# Reading a Nanobody Interface with a Peptidoglycan Binding-like Domain

The starting design is a nanobody that sits with all three binding loops, CDR1, CDR2 and CDR3, against a peptidoglycan binding-like domain-containing protein from Nostocales. None of these binders has been made or tested, and every structure and outcome is a computed prediction.

Target sequence, possibly one domain of the protein: MEPEVQASAVRELPSVKRGDTGSSVRLLQNILISLGYLERNLNTGNFLEQTDEAVRSFQADNGLRVDGIVGPRTWDVLGGLLWE

Starting nanobody: EVQLVESGGGLVQPGGSLRLSCAASGFTFDNYFMYWVRQAPGKGLEWVATIFKSGYRKYYVDSVKGRFTISRDNAKKSLYLQMNSLRAEDTAVYYCARGRRPGPDGENYLEYLDYRGQGTLVTVSS

In silico complex, binder last:
């Protein structure tokens, strides 16, 4: 293993944005629902307008770039808030 | 010590406007969702509006949509409620409140409020 394996290589989730689908999107949606950013029935696995708005709201609230793209920094903040 | 101090209440005629203010101190204001809740005479607490930490997202109870606007200024640690087109049924003590989460559905505020101010009375009467 290269240096810094613990930092990112094993735990990285794929970046997701509007238009994406799948289990990573559904995971994101469940987290956003738990934090109150997304309505309960929108864990559809489809990253559409309402999920994009929820991500942007979450990013704004947490001092992240408000771009609607869930990359490593946004994932890290999402993960950190679940354990608070 | 956490403080939320409301001001701006008073007597106003139907159709009039008021602007409520809430000065916050003793906590990191921008880490909290903020709320206006109200209590009419002889009734329980009613959620009125929620504003998210950055102000990016806002929610209102249906009876005030289009008439009330919640806002915040995180630099001044202040929360506001602009109330237009006031009606007799808006008569209540209005409370500024904080919470760390908006709730699972965005409307279930009681489980997430952890501090509420003393309130300011709004009376809407001819």
């Amino acid at each position: 293993m290269e240096p810094e394996v613990q930092a990112s290589a094993v735990r990285e989730l794929p970046s997701v944005k509007r238009g994406d689908t799948g289990s990573s999107v559904r995971l994101l949606q469940n987290i956003l629902i738990s934090l109150g950013y997304l309505e309960r029935n929108l864990n559809t696995g489809n990253f559409l307008e309402q999920t994009d708005e929820a991500v942007r709201s979450f990013q704004a609230d947490n001092g992240l770039r408000v771009d609607g793209i869930v990359g490593p920094r946004t994932w890290d903040v999402l993960g950190g808030l679940l354990w608070e | 010590e956490v403080q939320l101090v409301e001001s701006g209440g008073g007597l106003v005629q139907p159709g009039g406007s008021l602007r409520l203010s809430c000065a916050a101190s003793g906590f990191t204001f921008d880490n909290y969702f903020m709320y206006w809740v109200r209590q009419a005479p002889g009734k329980g607490l009613e959620w009125v509006a929620t504003i998210f930490k950055s102000g990016y997202r806002k929610y209102y109870v249906d009876s005030v949509k289009g008439r009330f606007t919640i806002s915040r200024d995180n630099a001044k640690k202040s929360l506001y409620l602009q109330m237009n087109s006031l009606r007799a049924e808006d008569t209540a003590v209005y409370y500024c409140a904080r919470g760390r989460r908006p709730g699972p559905d965005g409307e279930n505020y009681l489980e997430y409020l952890d501090y509420r101010g003393q309130g300011t009375l709004v009376t809407v009467s001819s």

Numbering runs sequentially along each chain, without an antibody scheme. Residues belong to the binder unless marked as the target's.

Phe33 of CDR1 and Phe52 of CDR2 rest on target Tyr37. Further along CDR2, Lys53 and Ser54 hydrogen-bond to Asp61 on a target helix, Tyr56 lies along that helix, and Arg57 bonds to the target backbone. In CDR3, Pro102 meets target Gly36, while Arg100 and Asp105 form salt bridges with target Glu84 and Arg40, respectively.

Each round makes one or more swaps in the reference, the best design so far. Only a variant that ranks better replaces it.

## CDR2 on the helix, CDR3 on the loop

Problem: Gly55 grazes target Asp61, and Asp105 pairs with target Arg40. What does Gly55→Ile + Asp105→Thr do?

Solution: The variant ranks far worse, and no reliable pose emerges. Isoleucine may strain the CDR2 turn, and threonine removes a charge, but their effects cannot be separated.

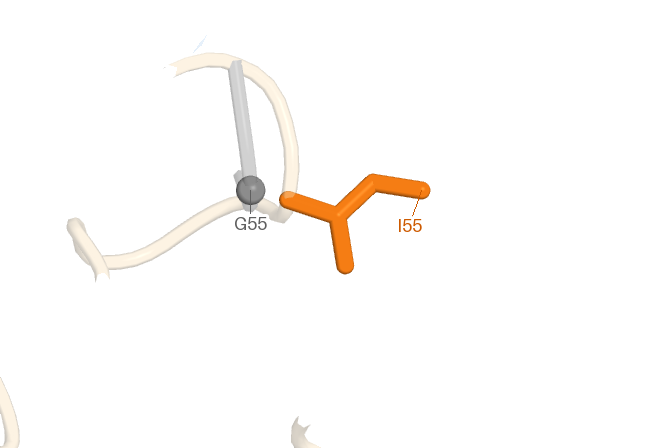
Gly55→Ile, with the old side chain gray and the new orange; target residues, blue in close-ups, are too distant to appear here. Dashes in these pictures mark polar contacts in a single prediction; some don't hold up in repeat predictions, and the text doesn't count them.

Problem: Tyr56 lies against target Arg56, Ser57 and Ala60. How does Tyr56→Asn fare?

Solution: It is predicted to weaken binding. Asparagine reaches only target Ser57, probably giving up the ring's broad packing with nothing in exchange.

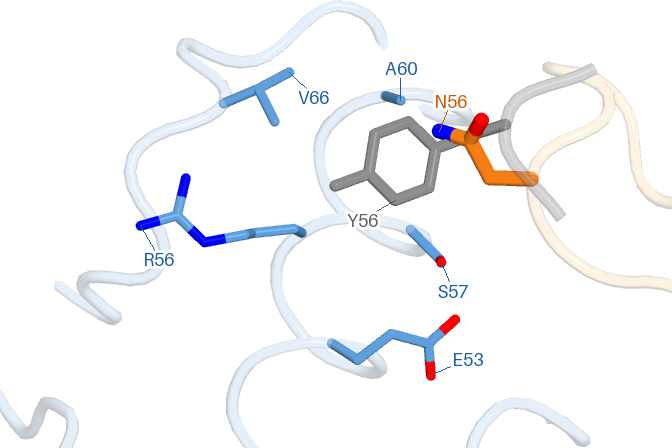
Tyr56→Asn beside target Arg56, Ser57 and Ala60.

Problem: Asp105 forms its salt bridge with target Arg40. What follows from Asp105→Pro?

Solution: This ranks better and becomes the reference. Proline settles against target Leu38 and Glu39, while Glu107 takes over the bridge to target Arg40. Packing on target Asp61 passes from Ser54 to Phe52. Proline may favor a loop shape that adds contact while preserving a charge pair.

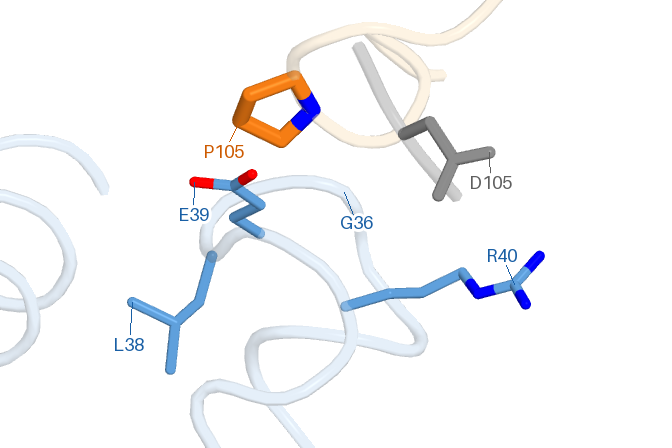
Asp105→Pro beside target Leu38, Glu39 and Arg40.

Problem: Pro102 rests on target Gly36. What would you expect of Pro102→Leu?

Solution: The design ranks worse. Leucine touches the same glycine, so the contacts offer no explanation; proline's rigidity may matter.

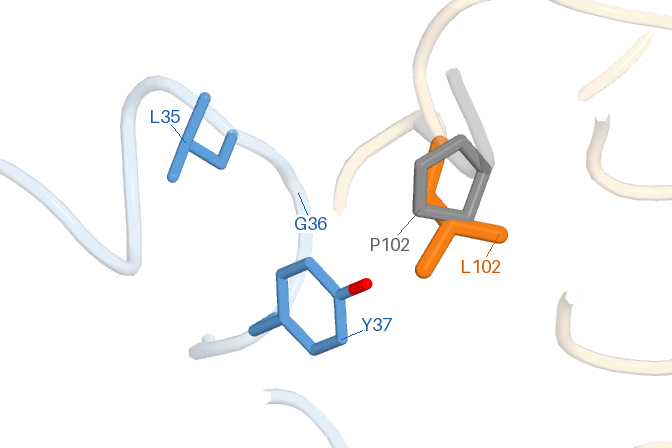
Pro102→Leu near target Leu35, Gly36 and Tyr37.

Problem: Phe52 touches target Tyr37 and Asp61, and Pro105 touches target Leu38 and Glu39. Where does Phe52→His + Pro105→Ser land?

Solution: The pair is predicted to weaken binding greatly. Histidine stays on target Tyr37 and hydrogen-bonds to target Ser57 and Asp61, but serine finds no lasting partner. Glu107 loses its salt bridge, and Arg57 its bond to target Glu53. The new bonds apparently cannot cover these losses, though neither swap alone can be blamed.

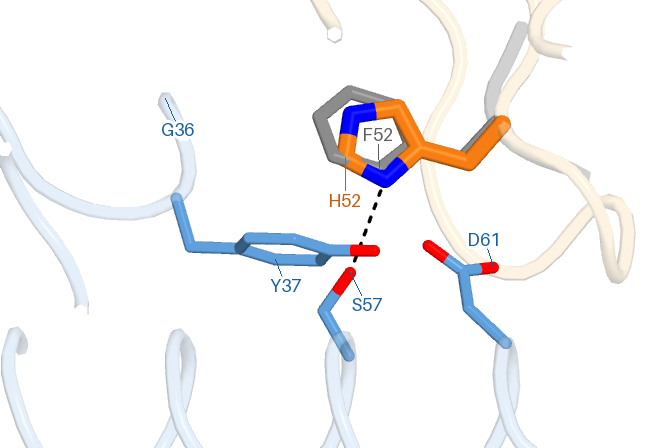
Phe52→His among target Tyr37, Ser57 and Asp61.

Problem: Ser54 touches target Ala60 and bonds to target Asp61 through both backbone and hydroxyl. What happens with Ser54→Lys?

Solution: It ranks far worse, with no dependable placement on the target. Although lysine could attract aspartate, this spot probably needs a small hydrogen-bond donor at close range.

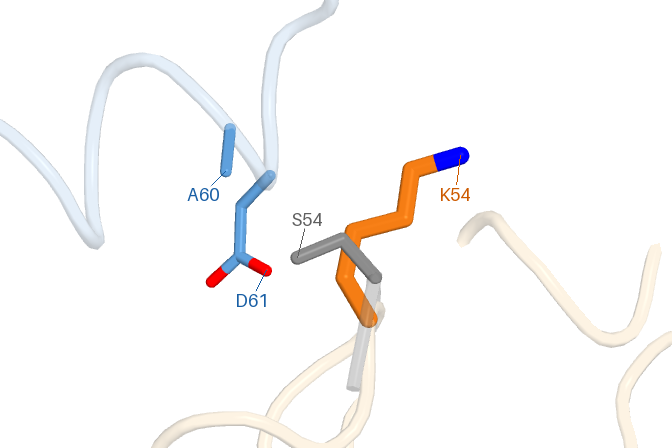
Ser54→Lys beside target Ala60 and Asp61.

Problem: Arg57 bonds to the backbones of target Tyr37 and Glu53 and leans on target Glu53 and Ser57. How does Arg57→Met compare?

Solution: The swap is predicted to weaken binding. Methionine lies against target Tyr37 and Ser57, and Tyr56 loses touch with target Val66. The likely cost is a side chain that cannot donate hydrogen bonds.

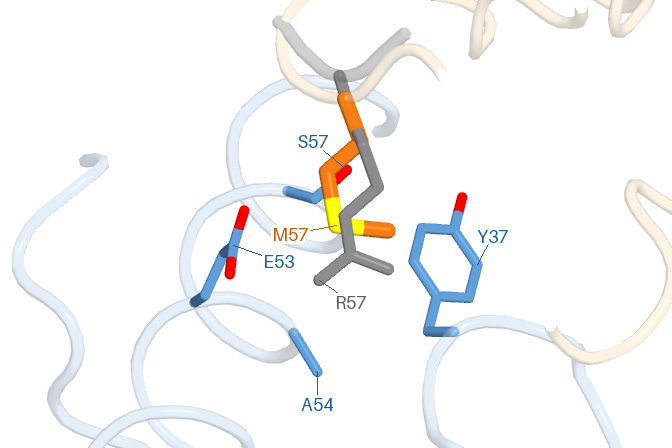
Arg57→Met among target Tyr37, Glu53 and Ser57.

Problem: Tyr56 covers target Arg56, Ser57, Ala60 and Val66, while Pro105 meets target Leu38 and Glu39. What comes of Tyr56→Arg + Pro105→Gly?

Solution: Together they rank better, and both enter the reference. The new arginine touches only target Ser57, while Gly105 makes a backbone-to-backbone hydrogen bond with target Ile33. Phe52 shifts from target Asp61 to target Gly36, Tyr59 bonds to that glycine's backbone, and Ser54 regains packing on target Asp61. Phe33 leaves target Tyr37, and Arg57 loses its bond to target Glu53. Glycine may let CDR3 settle differently, but this round cannot divide the credit.

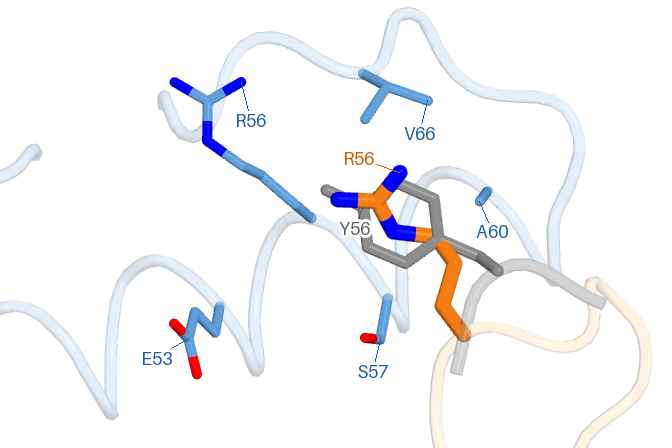
Binder Tyr56→Arg facing target Glu53, Arg56, Ser57 and Ala60.

Problem: Gly105 now bonds to the backbone of target Ile33. What does Gly105→Met bring?

Solution: It ranks far worse. Methionine contacts target Leu38 and Glu39, as proline did, but the backbone bond disappears, along with Arg101's contact with target Leu35. That packing seems a poor substitute for the arrangement glycine allows.

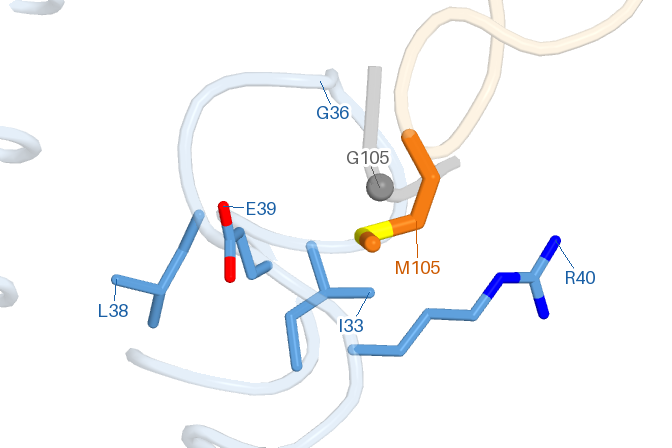
Gly105→Met near target Ile33, Leu38 and Glu39.

## The basic side chains of CDR2

Problem: Lys53 lies against target Asp61. How does Lys53→Asn turn out?

Solution: Binding is predicted to weaken sharply, and the pose becomes uncertain. A long, positive side chain plausibly suits this acidic spot, even without a modelled salt bridge.

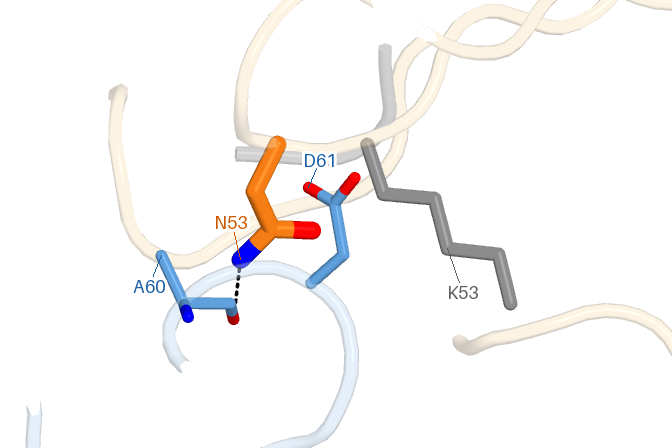
Lys53→Asn beside target Ala60 and Asp61.

Problem: Binder Arg56 touches target Ser57. What if Arg56→Tyr restores the ring while Gly105 stays?

Solution: The variant ranks worse, although tyrosine again covers target Arg56, Ser57, Ala60 and Val66. This isolates a benefit of arginine that packing does not explain. Attraction to nearby target Glu53 may be responsible, which would also fit neutral asparagine's poor showing.

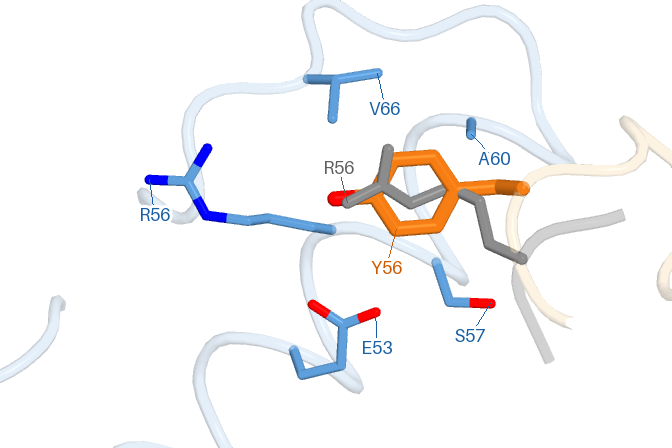
Binder Arg56→Tyr facing target Arg56, Ser57, Ala60 and Val66.

Problem: Arg57 rests on target Tyr37 and bonds to its backbone. What is the effect of Arg57→Lys?

Solution: It is predicted to strengthen binding, and Lys57 joins the reference. Lysine keeps both contacts and adds a salt bridge to target Glu39. Binder Arg56 now pairs with target Glu53, and Tyr59 gains packing against target Gly36. Unlike methionine, lysine retains charge and hydrogen bonding, and its compact tip may fit better than arginine's.

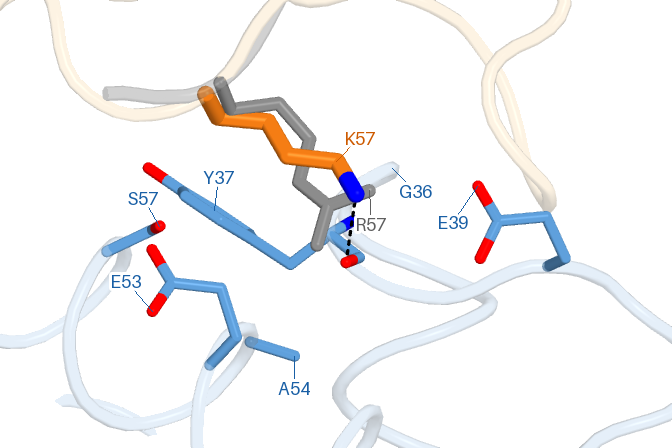
Arg57→Lys among target Tyr37, Glu39 and Glu53.

## The tip of CDR3

Problem: Gly105 bonds to target Ile33, and Gly106 brushes target Gly36. How does Gly105→Arg + Gly106→Gln fare?

Solution: The pair ranks far worse. Arg105 presses against the like charge of target Arg40, and glutamine only skims target Gly36 and Glu39. The backbone bond, Glu107's salt bridge and packing by Tyr59 and Arg101 all go. Repulsion and reduced flexibility could both contribute.

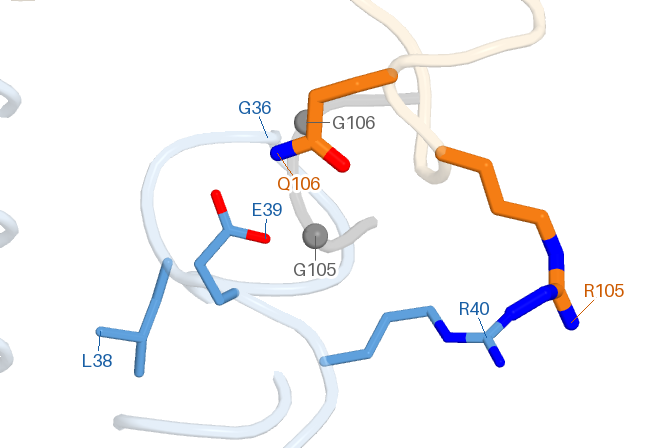
Gly105→Arg + Gly106→Gln near target Gly36, Glu39 and Arg40, with the old binder overlaid on the new pose.

Problem: Pro104 sits on target Ser34. What happens with Pro104→Leu?

Solution: This is predicted to weaken binding greatly. Leucine makes only glancing contact with target Gly36, Leu38 and Glu39. Lys53 gains a backbone bond to target Asp61, but Gly105's bond and packing by Tyr59 and Arg101 vanish. Proline probably holds the turn that positions its neighbors.

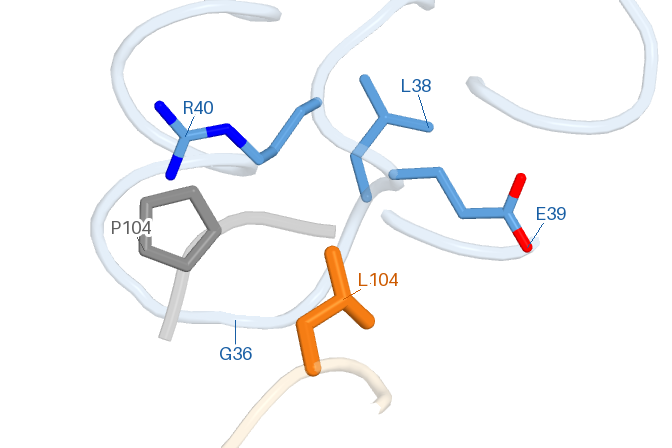
Pro104→Leu near target Gly36, Leu38 and Glu39, with the old binder overlaid on the new pose.

Problem: Consider again Gly105 and its bond to target Ile33. Where does Gly105→Leu rank?

Solution: It ranks far worse. The backbone bonds to target Arg40 instead, suggesting that the side chain displaces the loop.

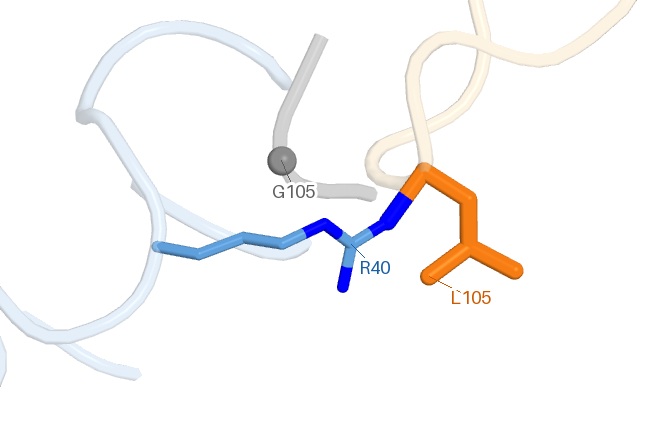
Gly105→Leu beside target Arg40, with the old binder overlaid on the new pose.

Problem: What does the smaller swap Gly105→Ser do at this same contact with target Ile33?

Solution: Predicted binding weakens sharply. Serine trades that bond for hydrogen bonds to target Glu39 and Arg40, while Tyr59 and Arg101 lose packing. Even a small side chain seems to disturb this arrangement, perhaps because it requires backbone angles that favor glycine.

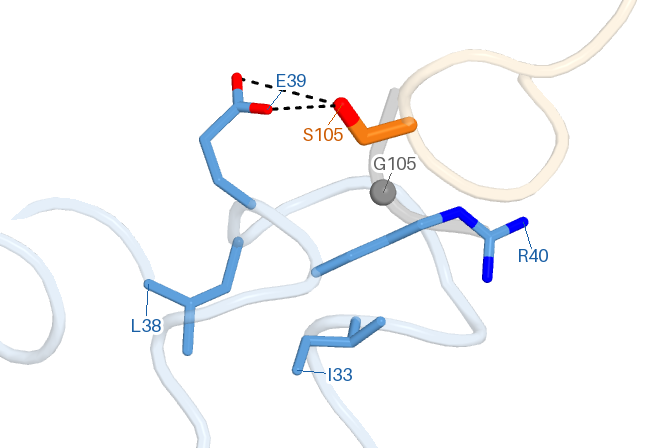
Gly105→Ser near target Ile33, Glu39 and Arg40.

## Flanking contacts in CDR2 and CDR3

Problem: Lys53 touches target Asp61, while Tyr59 rests on target Gly36 and bonds to its backbone. What follows from Lys53→Ser + Tyr59→Ala?

Solution: The design ranks far worse and has no trustworthy pose. Losing lysine may be enough, as the asparagine swap there suggests, so the cost of removing tyrosine's ring and hydroxyl remains unknown.

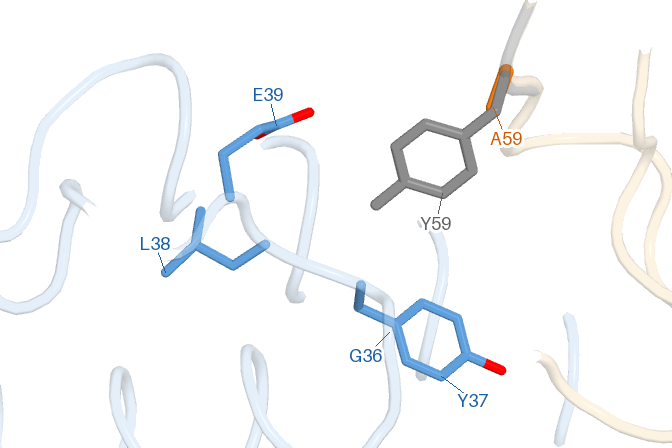
Tyr59→Ala near target Gly36 and Tyr37, with the variant overlaid on the earlier design's pose.

Problem: Gly103 lightly brushes target Ile33, Ser34 and Gly36, and Glu107 pairs with target Arg40. What about Gly103→Ile + Glu107→Trp?

Solution: These swaps are predicted to weaken binding greatly. Neither new residue keeps a target contact, and Arg101, Pro104 and Gly105 lose theirs. Added bulk, the missing salt bridge or both may unseat CDR3.

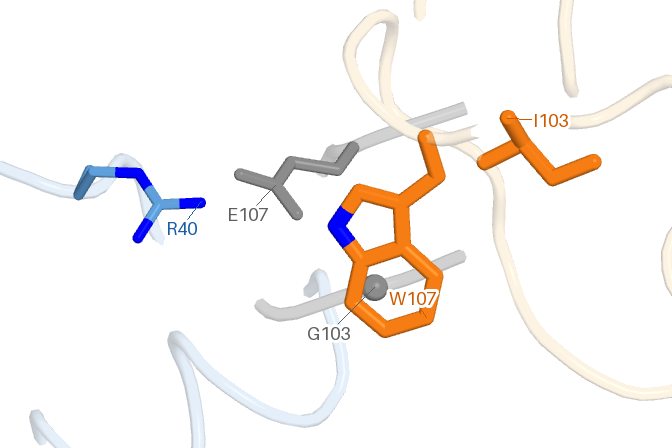
Gly103→Ile + Glu107→Trp with target Arg40, the old binder overlaid on the new pose.

Problem: Lys53 meets target Asp61, while binder Arg56 pairs with target Glu53 and touches target Arg56 and Ser57. How does Lys53→Arg + Arg56→Asn compare?

Solution: It ranks far worse. Arg53 stays on target Asp61 and adds a hydrogen bond to target Asn62, but Asn56 keeps only target Ser57, and Tyr59 loses packing. The broken salt bridge is a plausible cause, though neither swap is isolated.

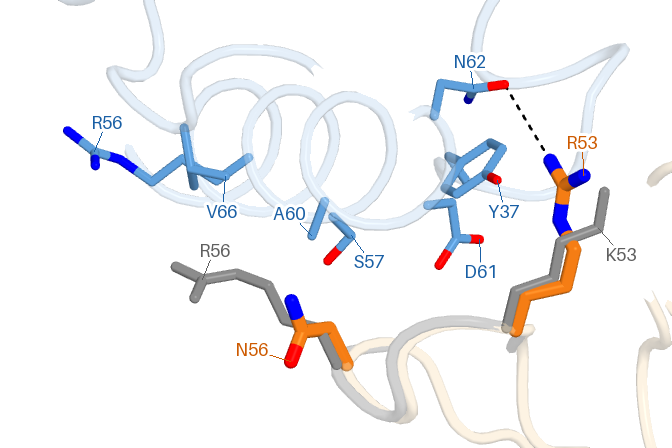
Lys53→Arg + Arg56→Asn beside target Ser57, Asp61 and Asn62.

## The whole interface

The best design carries Tyr56→Arg + Arg57→Lys + Asp105→Gly relative to the start. It ranks far better than the start, and its interface is predicted with confidence.

Final sequence: EVQLVESGGGLVQPGGSLRLSCAASGFTFDNYFMYWVRQAPGKGLEWVATIFKSGRKKYYVDSVKGRFTISRDNAKKSLYLQMNSLRAEDTAVYYCARGRRPGPGGENYLEYLDYRGQGTLVTVSS

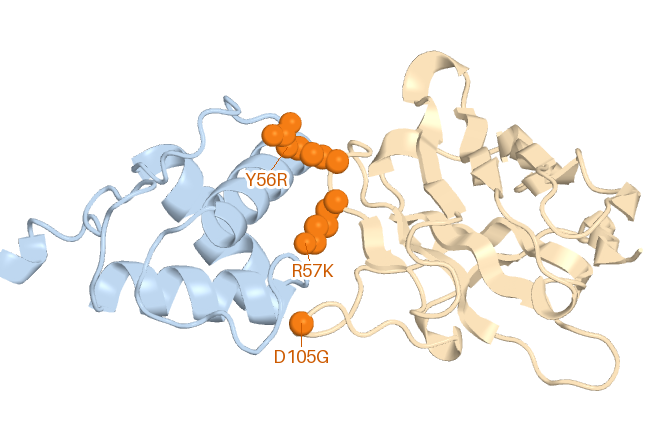
The final complex, with the target pale blue, the binder pale orange and side chains that differ from the start as orange spheres.

What does this target want from a binder? In CDR2, the predictions favor long, positive side chains facing its acids: Lys53 at target Asp61, Arg56 at target Glu53, and Lys57 at target Glu39. They also favor small, polar Ser54 bonding to target Asp61. Aromatic Phe52 and Tyr59 together cover target Gly36 and Tyr37, although neither is swapped alone.

In CDR3, the predictions favor residues that shape the backbone: proline at 102 and 104, and glycine at 105 for the bond to target Ile33. On either side, Arg101 rests on target Leu35 and acidic Glu107 pairs with target Arg40.

They disfavor neutral replacements for CDR2's positive residues, a long side chain at 54, leucine in place of either proline, and added bulk at 105. Extra packing or hydrogen bonds tend not to help the ranking when they cost the charge matching or the seating of CDR3.